The binder covers a long surface of the addiction module antitoxin RelB from Bacteroidota: a stretch of short strands and loops, a helix bearing nonpolar side chains, and, beyond a turn, another helix that mixes nonpolar residues with arginines.

Target sequence: MDTTEKRNHARELIGKLDDEFFTAIYTLMESHVRQVEDRVLGYTAGGDPVKVGEFLAQADEQVQRAKAGEGLSVDELRKRSDAWLERTR

Starting sequence of the 94-residue helical minibinder: SEMEFPEKKLIKALEEVDEDELPEKISEIAFVIDLFMENFPKSDKKPSKELFEFLDNLIKAIEKIIEKAPEELKEKFKELLEILKEIKETLKKQ

Every structure and outcome here is a computed prediction, and no binding was measured. Each step makes one or more replacements in the binder and is compared with the reference, the best design up to that point.

## Step 1: L35M+I83L

Binder L35, in helix 2, rests against target F55, Q58 and A59, while I83, in helix 4, meets target L77 and R78. Does L35M+I83L give better predicted affinity than the starting design has?

No, far poorer. Both new residues keep those partners and M35 adds target Q62, but helix 2 loses contacts with target R65, G71 and L77. The altered shapes may disturb how the helices sit, though neither replacement can be blamed alone.

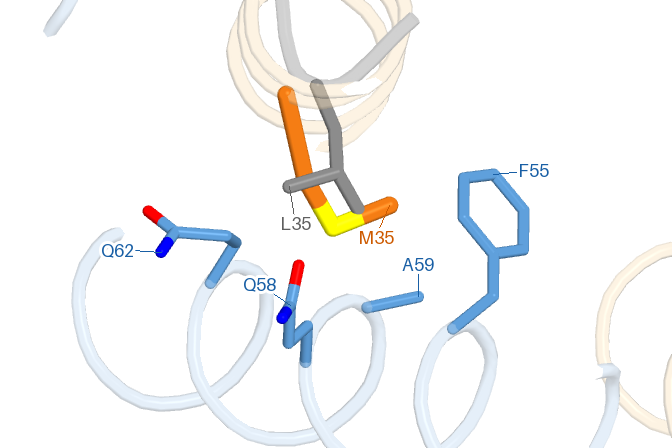
L35M beside target F55, Q58, A59 and Q62, with the old side chain gray, the new one orange and target residues blue. Each close-up shows one of several predicted models, with close polar atoms joined by dashes; a bond that most other predictions lack is treated as absent in the text.

## Step 2: A30N+N39Y+L51W

In helix 2, A30 touches target L72 and L77, and N39 hydrogen-bonds to target Q58. In helix 3, L51 meets target L41. How is predicted binding affected by A30N+N39Y+L51W?

Very negatively. The binder can no longer be placed reliably, so there are no contacts to interpret. All three side chains grow, which makes crowding one possible cause.

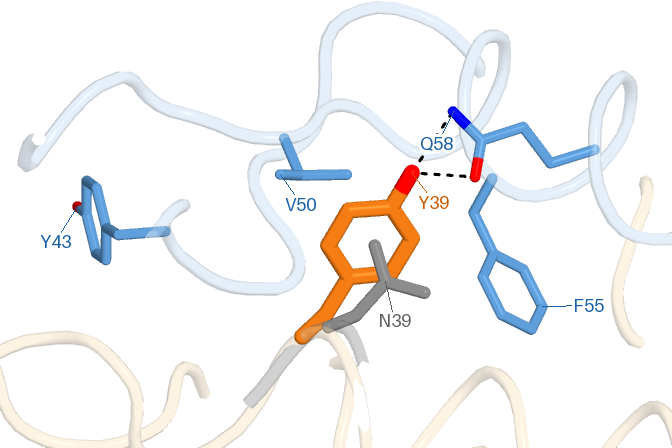
N39Y with target Y43, V50, F55 and Q58.

## Step 3: E7M+P41M

E7, in helix 1, has no consistent target partner, and loop residue P41 lies against target T44 and A45. Is E7M+P41M expected to give the target a stronger partner than the reference?

Yes, a stronger one, and it becomes the reference. M7 reaches target F55 and L56. M41 forms a backbone hydrogen bond with target Y43 and touches A45, W84, R87 and T88 there. Methionine plausibly covers nonpolar surface better than glutamate, and unlike proline it has a backbone NH to donate. Either replacement could supply the gain.

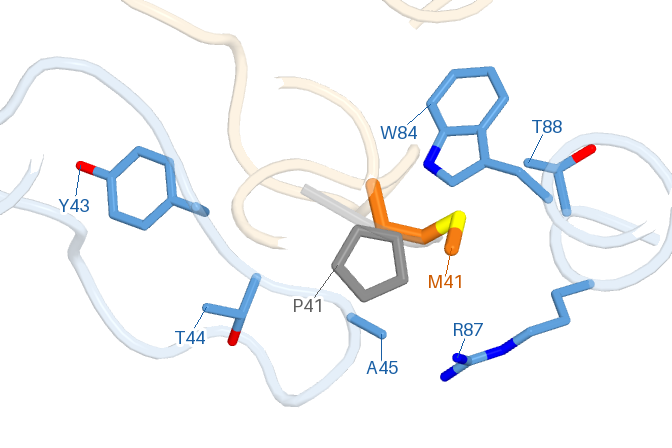
P41M with target Y43, T44, A45, W84, R87 and T88.

## Step 4: S27N+E38Y+T90F

In helix 2, S27 hydrogen-bonds to the backbone of target E70, while E38 has no regular partner. T90, in helix 4, touches target W84, L85 and T88. What is the net effect of S27N+E38Y+T90F on modelled binding?

A net loss. N27 adds a bond to the backbone of target L72 and Y38 stays unengaged. F90 no longer touches target W84, which also loses its hydrogen bonds to the backbone of binder M37 and F40. Disruption around this tryptophan may outweigh the added bond.

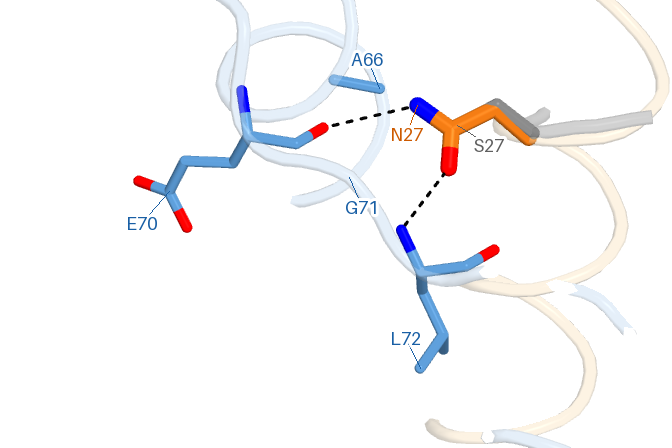
S27N with target A66, E70, G71 and L72.

## Step 5: M41L+I83W

Binder M41 spans target Y43, A45, W84, R87 and T88, and I83 sits against target L77 and R78. Does M41L+I83W improve on the predicted affinity of the reference?

No, it is much poorer. The new leucine only grazes the target and lacks the backbone bond to Y43, while W83 adds target V74. Both variants that replace I83 have fared very badly, suggesting that its shape matters, although each carries another replacement.

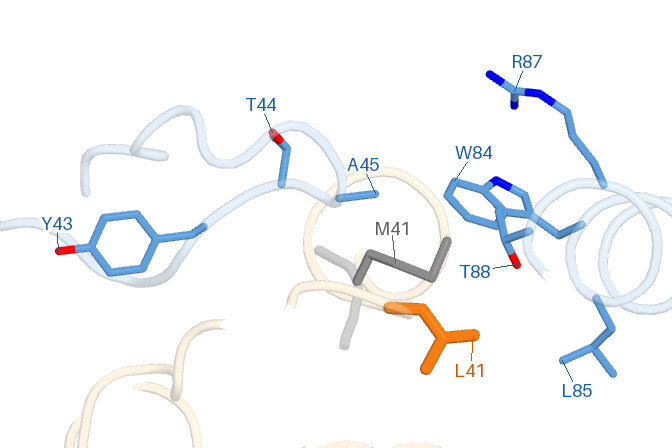
M41L with target Y43, A45, W84, L85, R87 and T88.

## Step 6: I33K

I33, in helix 2, leans on target L77. How does computed binding respond to I33K?

Negatively. K33 still reaches that leucine, but neighboring D34 loses its packing against target L72 and R80. A positive charge probably sits poorly against a nonpolar side chain with an arginine nearby.

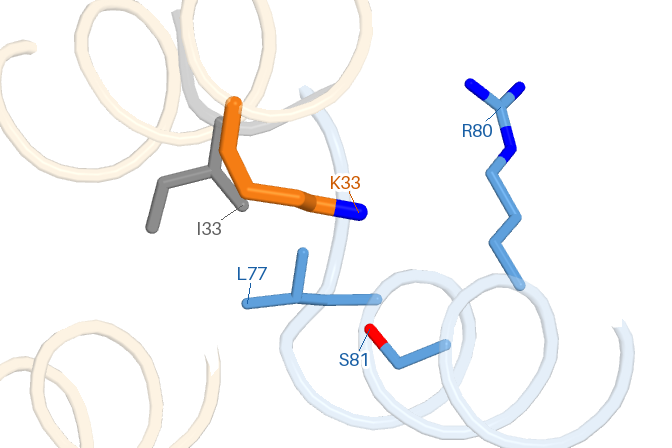
I33K with target L77, R80 and S81.

## Step 7: D34E+K45F

D34, in helix 2, touches target L72 and forms a salt bridge with target R80. Loop residue K45 lies along target Y43. Does D34E+K45F make a stronger predicted partner?

No, a weaker one. E34 keeps both interactions, and F45 spreads over target G42, Y43 and V50, but binder M37 loses its hold on target W84. The aromatic ring may draw the loop into an arrangement that costs more than it adds.

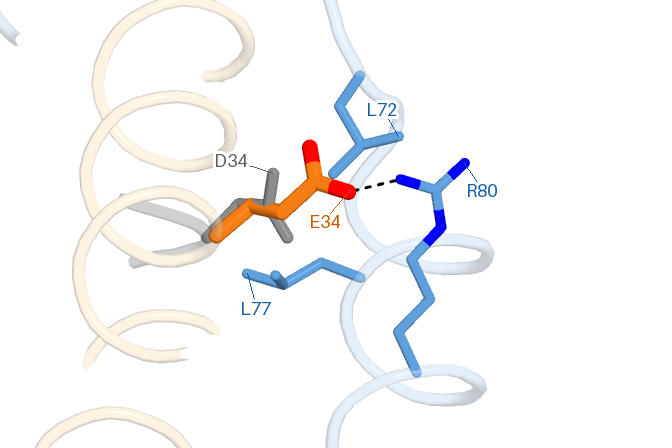
D34E with target L72, L77 and R80.

## Step 8: M41Q

Binder M41 bonds to the backbone of target Y43 and contacts target A45, W84, R87 and T88. What net effect is M41Q predicted to have on binding?

Essentially none, so the reference keeps methionine. Q41 retains only target A45 and W84. The other contacts therefore seem dispensable, which hints that the gain in step 3 owes more to M7 or to removing proline.

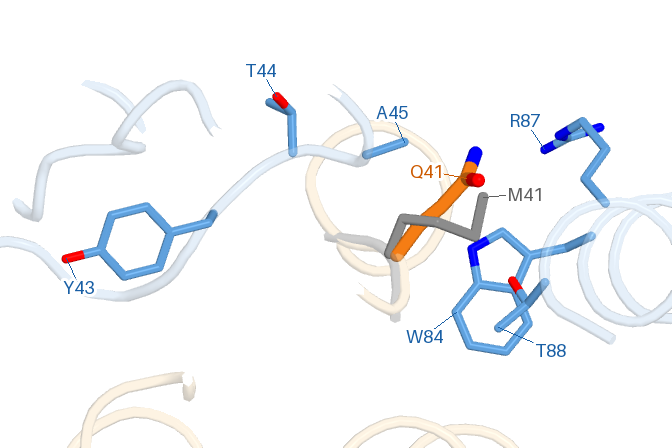
M41Q with target Y43, T44, A45, W84, R87 and T88.

## Step 9: F36I

F36, in helix 2, meets another aromatic ring, target F55. Does F36I give better modelled affinity than the reference has?

Yes, and the replacement is carried forward. I36 still touches target F55. Binder E4 gains target V36 and R39, and P6 trades target L56 for V36, while hydrogen bonds to target E70 and W84 disappear. The smaller, branched side chain may let the binder settle differently while preserving the nonpolar contact.

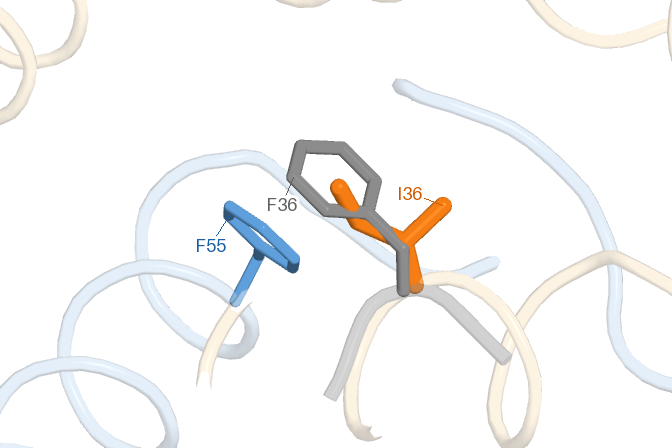
F36I with target F55.

## Step 10: D34F+L35A+S48T

D34 pairs with target R80 and touches target L72 and L77. L35 meets target F55, Q58 and A59, and loop residue S48 hydrogen-bonds to the backbone of target L41. How is predicted binding affected by D34F+L35A+S48T?

Hardly at all, and the reference stands. F34 lies against target R80 without a salt bridge, A35 makes only glancing contact, and T48 preserves the hydrogen bonds. Neither the aspartate nor the leucine seems essential, though gains could be masking losses.

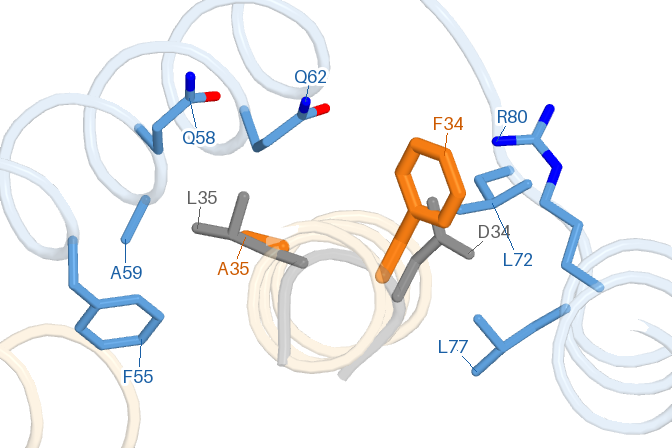
D34F and L35A with target F55, Q58, A59, Q62, L72, L77 and R80.

## Step 11: K42M+E86K

Loop residue K42 touches target W84, and E86, in helix 4, forms a salt bridge with target R78. What does K42M+E86K do to computed binding overall?

It has no net effect. M42 contacts target W84 and R87. K86 puts a like charge near target R78 but also touches target L85. Added packing may offset the repulsion, or the salt bridge may be worth little.

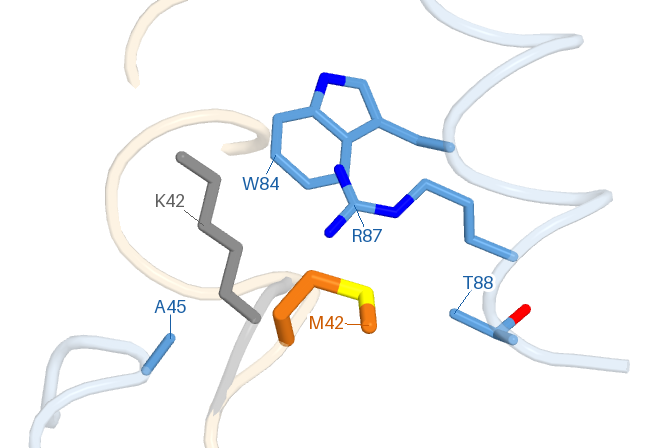
K42M with target A45, W84, R87 and T88.

## Step 12: L10F

L10, in helix 1, nestles against target L56 and A59. Does L10F raise the predicted affinity?

No, it lowers it. F10 contacts target V63 instead, and binder E4 and E24 lose their contacts with target V36, R39 and K67. The ring is probably too bulky for the space that leucine fills.

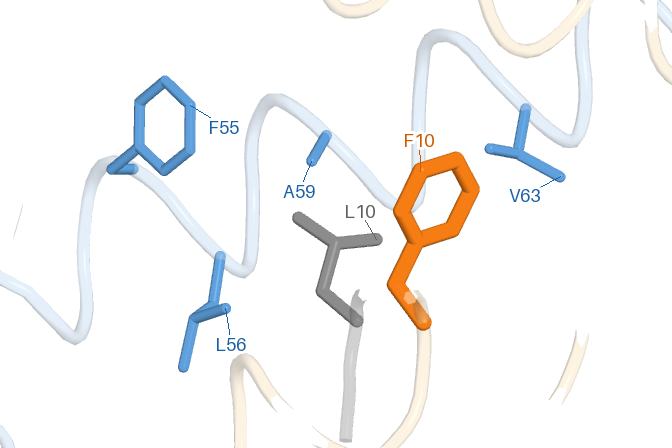
L10F with target F55, L56, A59 and V63.

## Step 13: E4S+E28K+F31N

E4, near the binder's N terminus, touches target V36 and R39. In helix 2, E28 meets target V63, A66 and K67, and F31 covers target Q62, R65, A66 and the E70 to L72 turn. Is E4S+E28K+F31N expected to give the target a stronger partner?

Yes, and this becomes the reference. S4 only brushes the target, and K28 keeps the same neighbors. N31 hydrogen-bonds to the backbone of target Q62 and L72, and binder A30 regains target L77. A small amide may suit the exposed backbone here better than a ring does, but its contribution is not isolated.

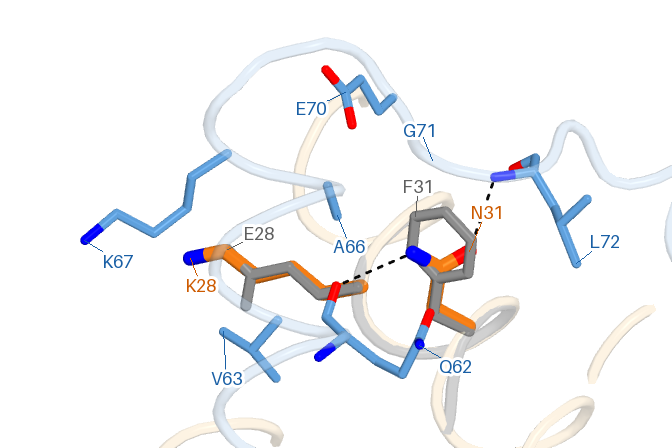
F31N and E28K with target Q62, V63, A66, K67, E70, G71 and L72.

## Step 14: S48P

S48 bonds to the backbone of target L41 through both its own backbone and its hydroxyl. How does S48P affect modelled binding?

It makes no real difference. Proline loses both bonds but rests against target V40 and L41, and binder K45 gains a bond to the backbone of target G47. These contacts may compensate.

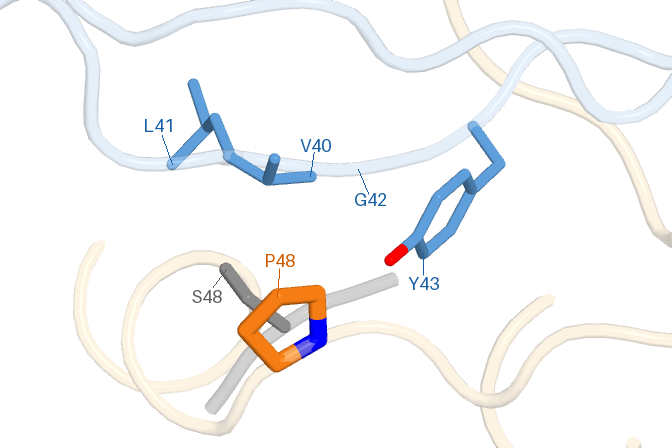
S48P with target V40, L41, G42 and Y43.

## Step 15: D34E

D34 touches target L72 and pairs with target R80. Does D34E alone make a stronger predicted partner?

No, an equivalent one. The longer acid keeps both interactions, although binder E38 loses its own salt bridge to that arginine. This points toward K45F as the trouble in step 7, with the caution that the reference has since changed.

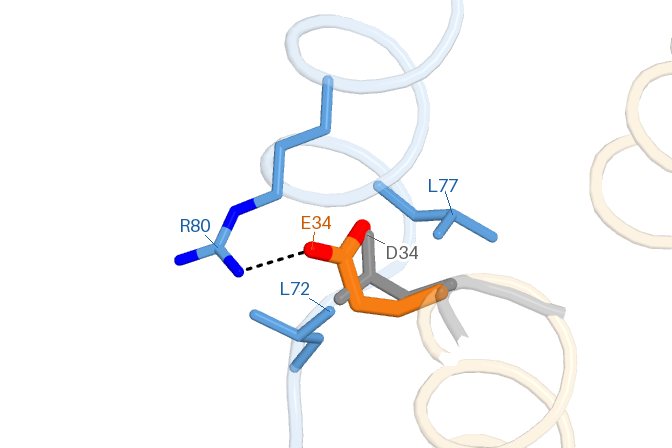
D34E with target L72, L77 and R80.

## Step 16: K42M+K45R

In the loop, K42 contacts target W84 and T88, and K45 contacts target Y43. What is the net effect of K42M+K45R on predicted binding?

There is none to speak of. M42 keeps target W84 and exchanges T88 for R87, while R45 stays on target Y43. Long, flexible side chains seem able to stand in for lysine against these rings.

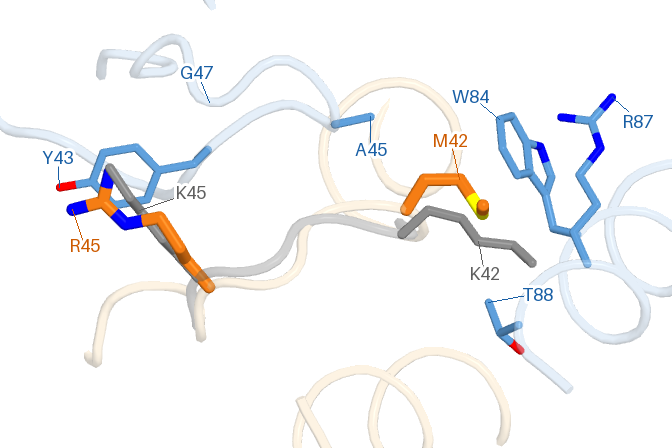
K42M and K45R with target Y43, A45, G47, W84, R87 and T88.

## Step 17: E79K

E79, in helix 4, touches target V74 and pairs with target R78, but lies near the negative charge of target D75. Does E79K give better computed affinity?

No, about equal. K79 keeps only the valine contact. An attraction and a repulsion vanish together, and may roughly cancel.

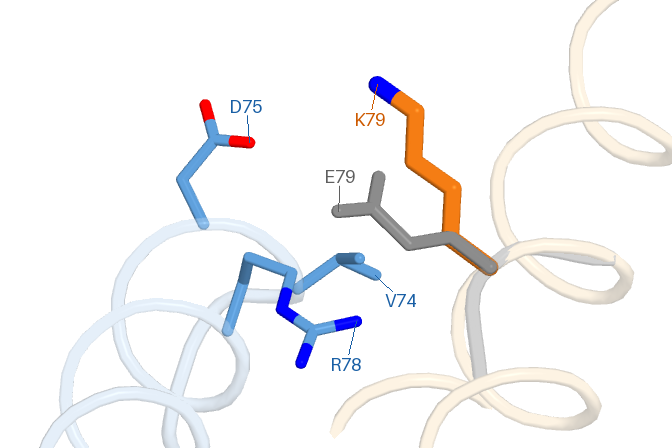
E79K with target V74, D75 and R78.

## Step 18: I26L+N39T+K46F

In helix 2, I26 skims target V74, while N39 touches target V50 and hydrogen-bonds to target Q58. Loop residue K46 just reaches target Y43. How is predicted binding affected by I26L+N39T+K46F?

Scarcely at all, so the reference stays. L26 and F46 remain marginal, and T39 keeps the valine contact without the hydrogen bond. That bond appears to contribute little.

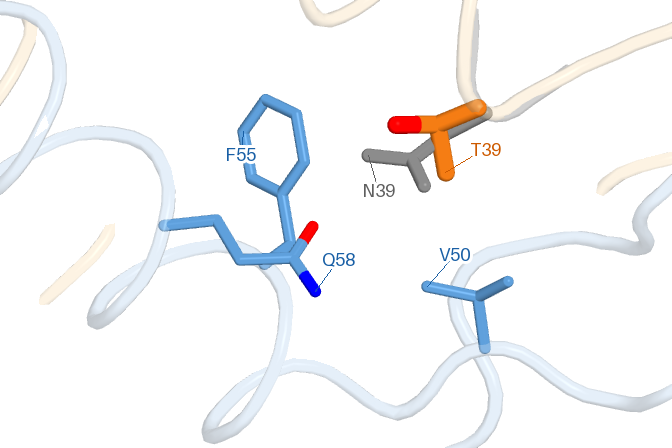
N39T with target V50, F55 and Q58.

## What the predictions favor

The best design comes from step 13 and carries E4S+E7M+E28K+F31N+F36I+P41M. It is predicted to bind far better than the start, and its interface is modelled with confidence.

Its sequence: SEMSFPMKKLIKALEEVDEDELPEKISKIANVIDLIMENFMKSDKKPSKELFEFLDNLIKAIEKIIEKAPEELKEKFKELLEILKEIKETLKKQ

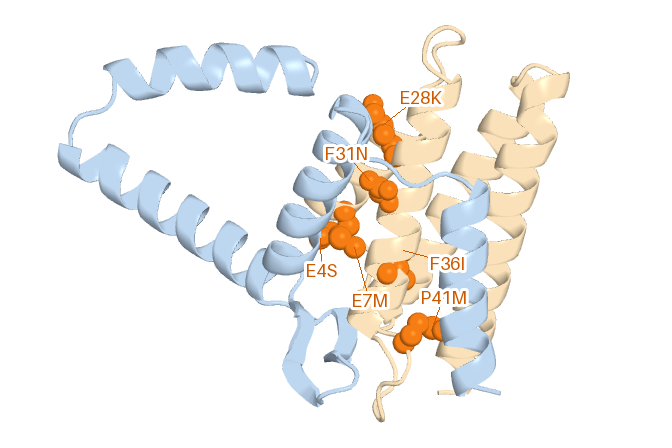
The whole complex, with the target pale blue, the binder pale orange and side chains that differ from the start as orange spheres.

Around target F55 and L56, the predictions favor aliphatic side chains: methionine at binder position 7, leucine at 10 and isoleucine at 36. Single replacements show phenylalanine doing worse at both 10 and 36. At the target's turn, the favored design offers N31 to the backbone, though this residue arrives together with S4 and K28.

Target L77 is best met by nonpolar A30, I33 and I83. In the best design, binder M37, M41 and K42 cover target W84, and F40 links the target's strands to F55, although M37 and F40 are never varied. Position 41 accepts glutamine as well as methionine, and the salt bridges and hydrogen bonds at 34, 39, 48, 79 and 86 can each be given up in some variant at little predicted cost.

The predictions argue against lysine at 33 and aromatic bulk at 10 or 36. Less certainly, since the evidence comes from combined replacements, they also disfavor reshaping I83, placing phenylalanine at 45, and enlarging 30, 39 and 51 together or 27, 38 and 90 together.